Designing an antibody Fv against an Fe2+ or Zn2+ uptake regulation protein

The target is the Fe2+ or Zn2+ uptake regulation protein from Mucilaginibacter sp. X5P1: MKTFYFSPAPELPATFTGYCELHKYPLSVKKMYIVEQVLKMKATTDLDTLRNNVGQYCSGVSKSSVYQVLQWMIENGFVQKNINGHAQKVLYSPLGNRTSQ

The starting Fv, with its heavy chain (HC) and light chain (LC) each numbered sequentially, is: VH: DVQLQESGPSLVKPSQTLSLTCSVTGDSITSDTWSWIRKFPGNRLEYMGYVSTSGRTYYNPSLKSRISITRDTSKNQYYLDLNSVTTEDTATYYCANWSGVYWGQGTLVTVSA VL: DIVLTQSPATLSVTPGNSVSLSCRASQSVEDFLHWYQQKSHESPRLLIKAASKLNSGIPSRFSGSGSGTDFTLSINSVETEDFGMYFCQQVYTLNRTFGGGTKLEIK

The predicted pose of the binder on its target:
Amino acid sequence: MKTFYFSPAPELPATFTGYCELHKYPLSVKKMYIVEQVLKMKATTDLDTLRNNVGQYCSGVSKSSVYQVLQWMIENGFVQKNINGHAQKVLYSPLGNRTSQ
Amino acid sequence: DVQLQESGPSLVKPSQTLSLTCSVTGDSITSDTWSWIRKFPGNRLEYMGYVSTSGRTYYNPSLKSRISITRDTSKNQYYLDLNSVTTEDTATYYCANWSGVYWGQGTLVTVSA
Amino acid sequence: DIVLTQSPATLSVTPGNSVSLSCRASQSVEDFLHWYQQKSHESPRLLIKAASKLNSGIPSRFSGSGSGTDFTLSINSVETEDFGMYFCQQVYTLNRTFGGGTKLEIK
């Protein structure tokens, strides 16, 4: 199990990186790890879980950093935000049709 | 227990292609990202690029038209090809994993007529 | 490209004394900075990862500090085996540039 961002390198679909270049969204290695973990989600996931998953690769990642990347991804159609009204929990899920192109 | 070893010619003529092999033992080449780095005379280090776990590549823009990094998962090896070399490509070439924890011992390649 | 400027270029020290080596980035790299040692005829050795985290097997007399643009590698009570070259590397962008190095030598 890896506890820091020491291998492997983050890997994003070419369609996503092309979209970021076209829309002038700069991708640091930290952002790339965040996006990679977001796009790998198999089920709906909360912010704390996403931050913890990124933390295995990338030390110093705050919930604020993950939240800001998530907000951009929601605004650009890569992520859906869901609110569980009973638990008052905010959950996130990938919108696969953007990443599958 | 992970070990990396560079191999290839030590002398290459200008305009030819510099070709090196990195042999990896102690880990599968598909489980990590693998890099090439070179050190010029005068102690300047340059990151050249990598091949990822899925086989995708990144190349330093300064080398983009001349560099190719490939791998052979059945031999657990990855490769550097640098085209159209000049004497300015004389350097010690290292293979390393992306985190920088594991390095080969390095191989000096001299580009000379 | 992000340029890393290391200073001083050469640092002479008597064993037992402590030293600090500087690395300055041309733009913020947050804490995405590594430090390496390279002795003559050896491969680089990762000392510090993510600005301040000691790599496994590295003596505790080595420490790193800083974030953003200004970084320091400190060696408390330098030993004779510590002489050699020291390089910083930013890992904030994929081209992962290195500093020009500091030579640590015996005074």
């Amino acid at each position: 199990m890896k506890t820091f961002y020491f291998s492997p390198a983050p890997e994003l679909p070419a369609t996503f990186t092309g979209y970021c270049e076209l829309h002038k969204y700069p991708l640091s290695v930290k952002k790339m790890y965040i996006v990679e973990q977001v796009l790998k989600m198999k089920a709906t996931t909360d912010l704390d879980t996403l931050r913890n998953n990124v933390g295995q690769y990338c030390s110093g990642v705050s919930k604020s950093s993950v939240y800001q990347v998530l907000q951009w991804m929601i605004e650009n159609g890569f992520v859906q935000k869901n609110i569980n009204g009973h638990a008052q929990k905010v959950l996130y899920s990938p919108l696969g049709n953007r990443t599958s192109q | 227990d992970v070990q990396l070893q560079e191999s290839g010619p030590s002398l290459v003529k200008p305009s030819q292609t510099l070709s090196l092999t990195c042999s990896v033992t102690g880990d599968s080449i598909t489980s990590d990202t693998w890099s090439w780095i070179r050190k010029f005379p005068g102690n300047r280090l340059e990151y050249m690029g990598y091949v990822s776990t899925s086989g995708r590549t990144y190349y330093n823009p300064s080398l983009k038209s001349r560099i190719s990094i490939t791998r052979d998962t059945s031999k657990n090896q990855y490769y550097l090809d640098l085209n159209s070399v000049t004497t300015e490509d004389t350097a010690t070439y290292y293979c390393a994993n992306w985190s920088g924890v594991y390095w080969g011992q390095g191989t000096l390649v001299t580009v000379s007529a | 490209d992000i340029v890393l400027t290391q200073s001083p270029a050469t640092l002479s020290v008597t064993p037992g004394n402590s030293v600090s080596l500087s690395c300055r980035a041309s733009q913020s790299v947050e804490d995405f900075l590594h430090w390496y040692q390279q002795k003559s005829h050896e491969s680089p050795r990762l000392l510090i990862k993510a600005a301040s985290k000691l790599n496994s097997g590295i003596p505790s007399r080595f420490s790193g500090s800083g974030s953003g643009t200004d970084f320091t590698l400190s060696i408390n009570s330098v030993e004779t085996e510590d002489f050699g070259m020291y390089f910083c590397q930013q890992v904030y962008t994929l081209n992962r540039t290195f500093g020009g190095g500091t030579k640590l030598e015996i005074k």

Every structure and effect described here comes from computational prediction, not from measurement.

1. The first candidate combines HC V101D with LC T93S. HC V101 has no steady target contact, and LC T93 only grazes target V29. The pair appears to boost predicted binding and becomes the parent sequence. HC D101 still makes no steady contact, LC S93 still grazes V29, and LC F32 stops packing against V29. These contacts do not explain the gain.

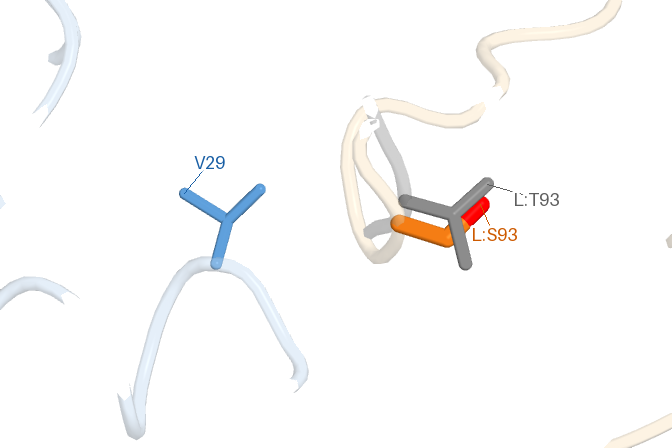
LC T93S beside target V29, with the old side chain in gray, the new one in orange and the target in blue. These views use one predicted model apiece and draw its polar contacts as dashes; the text counts only contacts that most of the models share.

2. Next come HC T33M and LC F32L. HC T33 rests against target P8 and A9 and hydrogen-bonds to the A9 backbone, while LC F32 contacts target F6, K30 and C58. The predicted change in binding is a large decrease, so the parent sequence stays. No reliable bound structure emerges. Methionine is longer than threonine and lacks its hydroxyl, and leucine offers less surface than phenylalanine, so either substitution could spoil the fit.

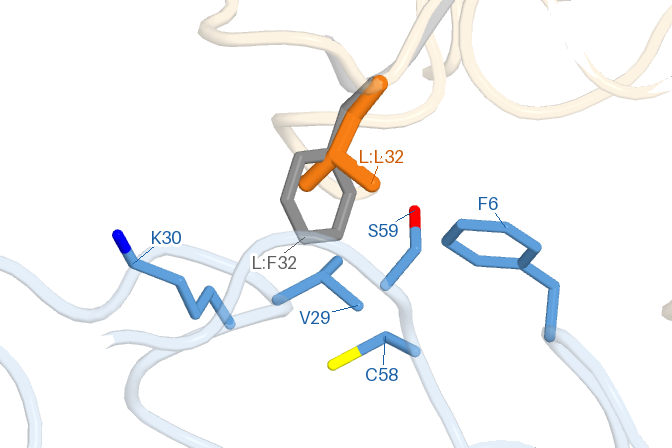
LC F32L, overlaid on the parent's pose, with target F6, V29, K30, C58 and S59.

3. HC S31Y/Y50R replaces a serine that brushes target K2 and a tyrosine that lies against target A9. The prediction classes this candidate as affinity-reducing, and it is dropped. HC Y31 reaches target M1 and LC F32 regains V29, but HC R50 hardly meets A9. A flexible, charged arginine may cover alanine's methyl group less well than a flat ring does.

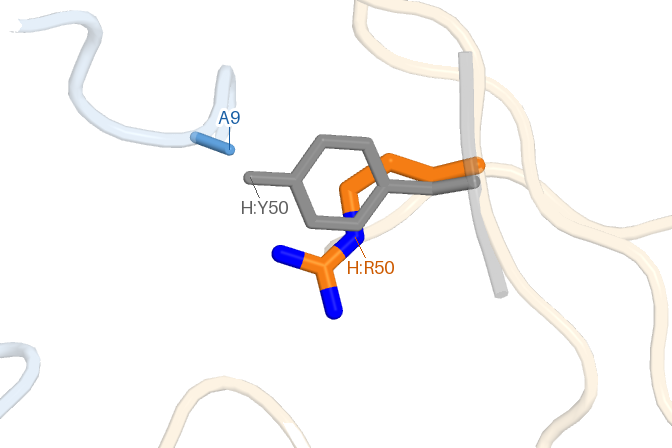
HC Y50R with target A9.

4. HC D32G/R56S changes two hydrogen-bonding residues: HC D32 bonds to target S7, and HC R56 to the backbone of target L12. The modelled result is a probable large impairment, and neither substitution is kept. HC G32 has no steady contact, and HC S56 only skims target E11. HC T33 and T53 also lose their packing with target P8, and HC W98 with V29. Trading the S7 bond for a flexible glycine may loosen the neighbouring loops, although the two effects are not separated.

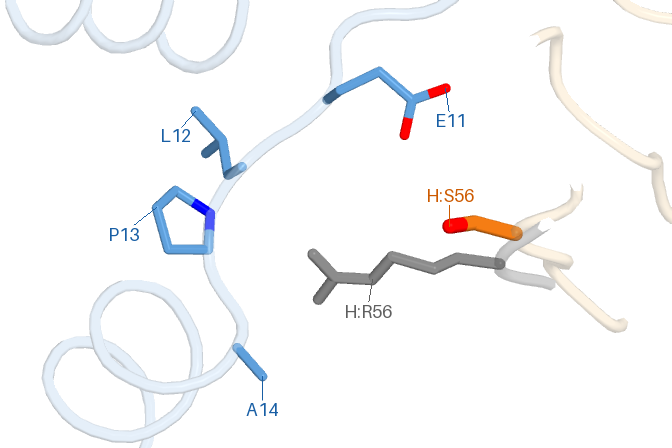
HC R56S with target E11, L12, P13 and A14.

5. This candidate pairs HC W98F with LC D31N. The tryptophan spans target F6, P8, A9, P10 and V29, and the aspartate hydrogen-bonds to target S59. The pair appears neutral for predicted binding, leaving the parent sequence in place. HC F98 covers target F6 through A9, while LC N31 only brushes target S59 and G60. HC S99 gains a backbone hydrogen bond to target S7 and LC V91 settles against F6, which may offset the losses.

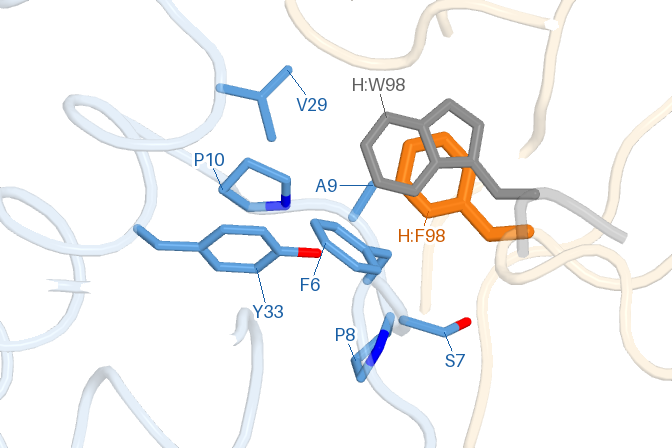
HC W98F with target F6 through P10, V29 and Y33.

6. HC R56L comes with the framework substitution LC K49S. The arginine bonds to the target L12 backbone, and the lysine lightly touches target Y5. Computed binding decreases, and the pair is set aside. HC L56 lies against target E11 but cannot make the L12 bond. New contacts form with target T3, Y5 and F6, while HC T33 loses P8 and HC W98 loses P10 and V29. This shift toward the target's N-terminus may cost more than it returns.

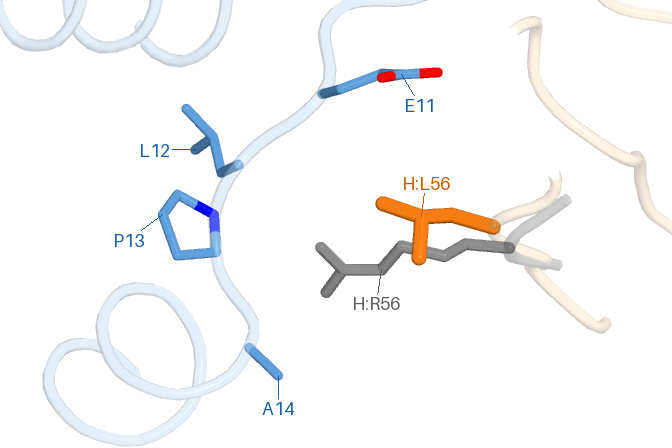
HC R56L with target E11 through A14.

7. HC T53E is tried with LC Y92F. HC T53 contacts target P8 and hydrogen-bonds to E11. LC Y92 rests on target S28 and shares a backbone-to-backbone hydrogen bond with V29. The candidate is predicted to be strongly affinity-reducing and is discarded. LC F92 keeps both contacts, and HC E53 still meets P8, but its carboxylate sits close to that of target E11. Repulsion between the two negative charges is the likeliest cause.

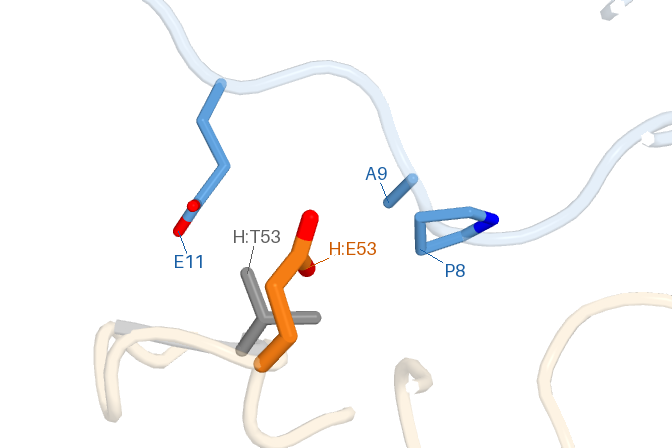
HC T53E with target P8, A9 and E11.

8. LC F32M/V91F removes one aromatic ring and adds another. LC F32 contacts target F6, K30 and C58, whereas LC V91 scarcely reaches F6 and V29. The model indicates a probable improvement, and this candidate becomes the parent sequence. LC F91 now packs against target F6, and LC M32 lies along V29 and K30. LC D31 gains a salt bridge to K30, though HC W98 loses P8 and LC H34 loses F6. The substitutions may cooperate, with the new ring covering F6 while the flexible methionine adapts to V29 and K30.

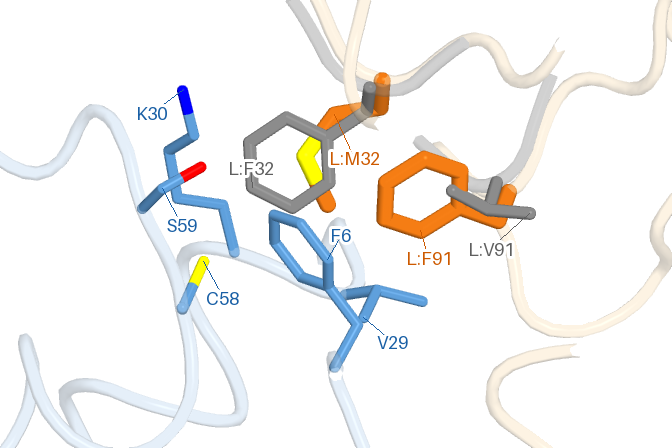
LC F32M/V91F with target F6, V29, K30, C58 and S59.

9. In HC T33P/D101N, the threonine being replaced contacts target P8 and A9 and bonds to the A9 backbone, while the aspartate has no steady partner. Predicted binding falls sharply, so the parent sequence stands. HC P33 keeps only the A9 packing, and HC N101 grazes target F4. HC T53 gains a backbone bond to target E11 but loses P8, HC D32 loses its S7 bond, and HC S52 its E11 packing. Proline donates no hydrogen bond and constrains the backbone, which plausibly disturbs this whole patch.

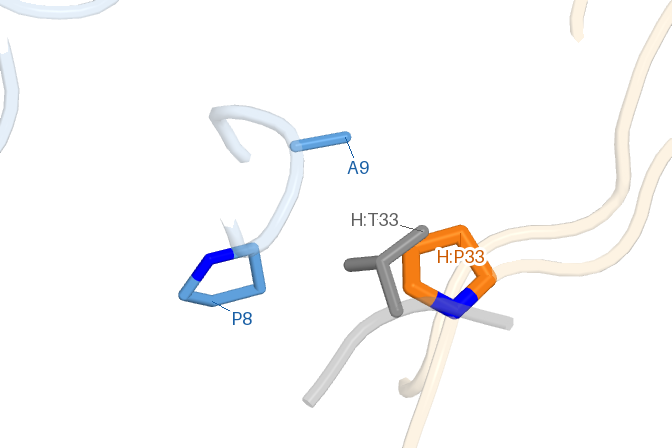
HC T33P with target P8 and A9.

10. HC S52G/R56T alters two partners of target E11. HC S52 packs against it and hydrogen-bonds to it, while HC R56 now forms a salt bridge with it alongside the L12 backbone bond. The computed result is a probable wash, and the pair is not adopted. Both new residues only skim E11. HC T53 gains a backbone hydrogen bond to E11, which may partly compensate.

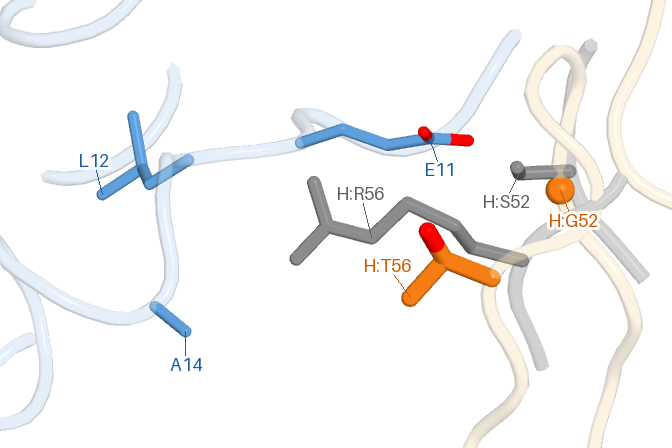
HC S52G/R56T with target E11, L12 and A14.

11. HC W98L is combined with LC E30D. The tryptophan contacts target F6, A9, P10, V29 and Y33, and the glutamate forms a salt bridge with target K30. The pair appears to compromise predicted binding severely and is dropped. The complex cannot be modelled with confidence. Leucine may be too small to span the tryptophan's nonpolar patch, and the shorter aspartate may reach K30 less easily.

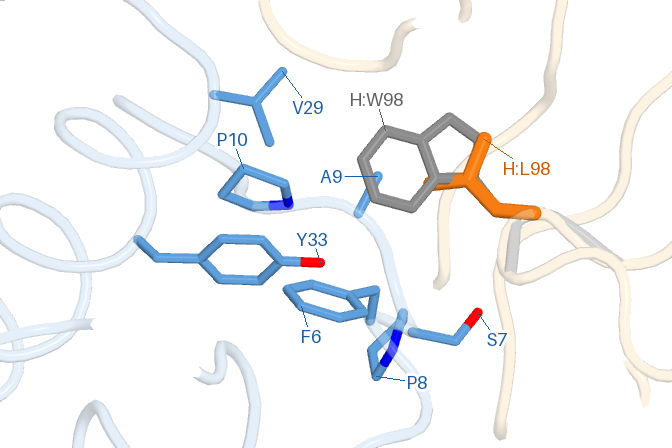
HC W98L, overlaid on the parent's pose, with target F6 through P10, V29 and Y33.

12. HC Y50I/W98I puts isoleucine in place of the ring on target A9 and the ring spanning target F6, A9, P10, V29 and Y33. The expected change in binding is a large decrease, and the parent sequence is retained. The bound arrangement is too uncertain to assign contacts. Compact, branched side chains probably cannot supply the broad surfaces of these aromatics.

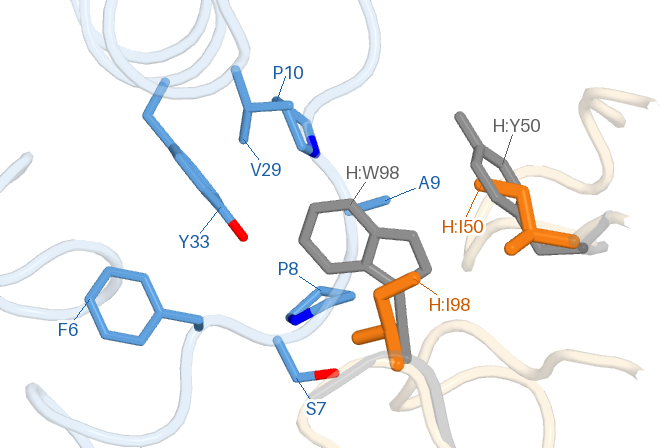
HC Y50I/W98I, overlaid on the parent's pose, with target F6 through P10, V29 and Y33.

13. HC R56S/W98Y replaces the arginine that holds target E11 and L12, together with the tryptophan on that same nonpolar patch. The prediction classes the candidate as affinity-neutral, and it is not carried forward. HC S56 brushes E11, HC Y98 rests on target S7 and A9, and HC S54 gains a backbone bond to E11. An aromatic ring at HC 98 seems sufficient. The tolerance of R56S here also points to HC D32G as the likelier problem in candidate 4.

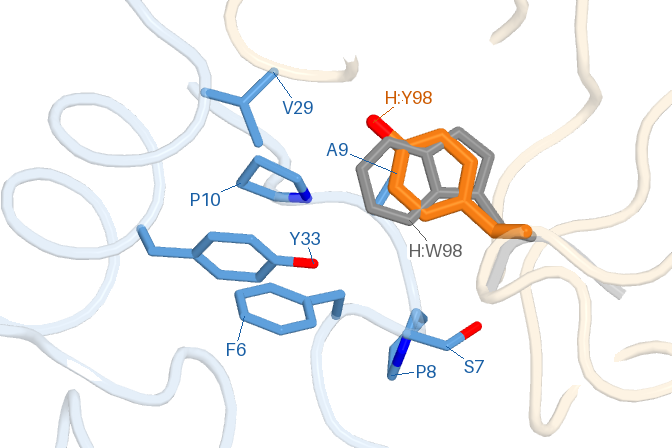
HC W98Y with target F6 through P10, V29 and Y33.

14. LC E30A/F91Y changes the glutamate paired with target K30 and the phenylalanine packed against target F6. The modelled outcome is a probable impairment, so the parent sequence is unchanged. LC A30 barely reaches K30, and LC Y91 only grazes F6 and V29, although HC W98 picks up target P8 and HC S99 picks up F6. The lost salt bridge, a hydroxyl in a nonpolar spot, or both could be responsible.

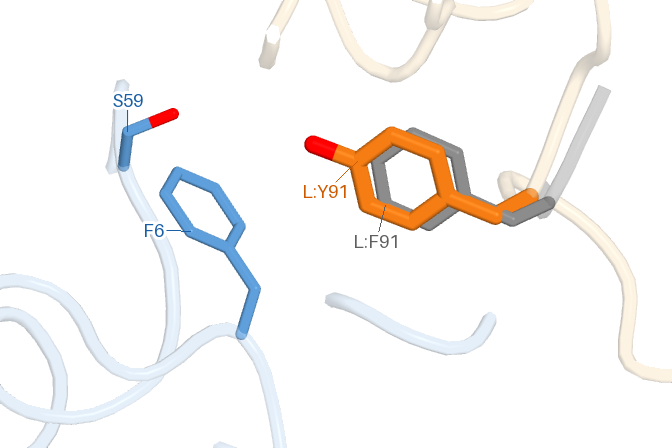
LC F91Y with target F6 and S59.

15. HC Y102F is paired with LC D31Y. HC Y102 has no steady target contact, and LC D31 forms a salt bridge with target K30. The pair appears to boost predicted binding and becomes the parent sequence. HC F102 packs against target F4. LC Y31 lies on target K30 and G60 and hydrogen-bonds to the backbones of S59 and V61, while LC K49 gains F6. Both substitutions plausibly help by widening the interface, and LC E30 still supplies a charged partner for K30.

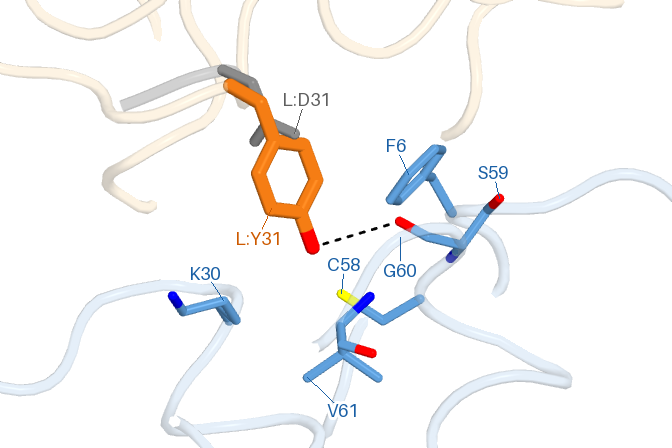
LC D31Y with target F6, K30 and C58 through V61.

The best design carries HC V101D/Y102F and LC D31Y/F32M/V91F/T93S. Its interface is confidently modelled, and it is predicted to bind far better than the starting Fv: VH: DVQLQESGPSLVKPSQTLSLTCSVTGDSITSDTWSWIRKFPGNRLEYMGYVSTSGRTYYNPSLKSRISITRDTSKNQYYLDLNSVTTEDTATYYCANWSGDFWGQGTLVTVSA VL: DIVLTQSPATLSVTPGNSVSLSCRASQSVEYMLHWYQQKSHESPRLLIKAASKLNSGIPSRFSGSGSGTDFTLSINSVETEDFGMYFCQQFYSLNRTFGGGTKLEIK

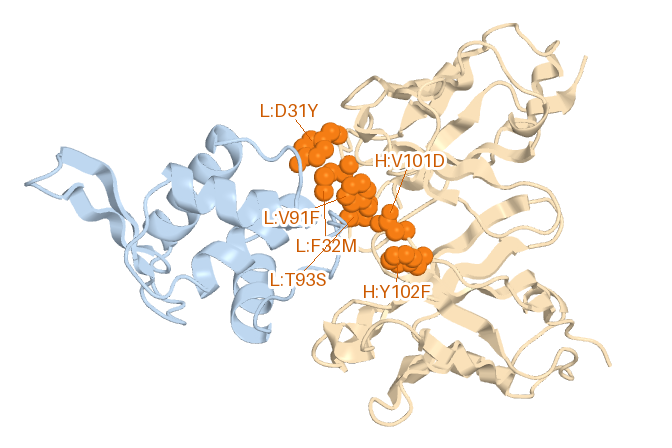
The whole final complex, with the target in pale blue, the binder in pale orange and side chains that differ from the start as orange spheres.

Along target S7 to E11, the predictions favor short hydrogen-bonding side chains supported by aromatic ones. HC D32 bonds to S7, HC T33 to the A9 backbone, and HC S52, T53 and S54 to E11, while HC Y50 covers A9. HC 98 does best with a ring: candidates with phenylalanine or tyrosine match those with tryptophan. HC S52 and R56 look replaceable in some combinations.

Elsewhere, the predictions favor phenylalanine at LC 91 against target F6 and at HC 102 against target F4. Around target K30 they favor glutamate at LC 30, methionine at LC 32 and a tyrosine at LC 31 that also reaches the backbone of target S59 and V61. LC Y92 holds target S28 and V29, and LC L94 covers target M32.

They disfavor negative charge at HC 53 beside target E11, glycine at HC 32, proline or methionine at HC 33, and loss of the rings at HC 50 or 98. They also disfavor LC E30A/F91Y, and HC R56L with LC K49S. Because every candidate carries two substitutions, each single-position preference remains an inference.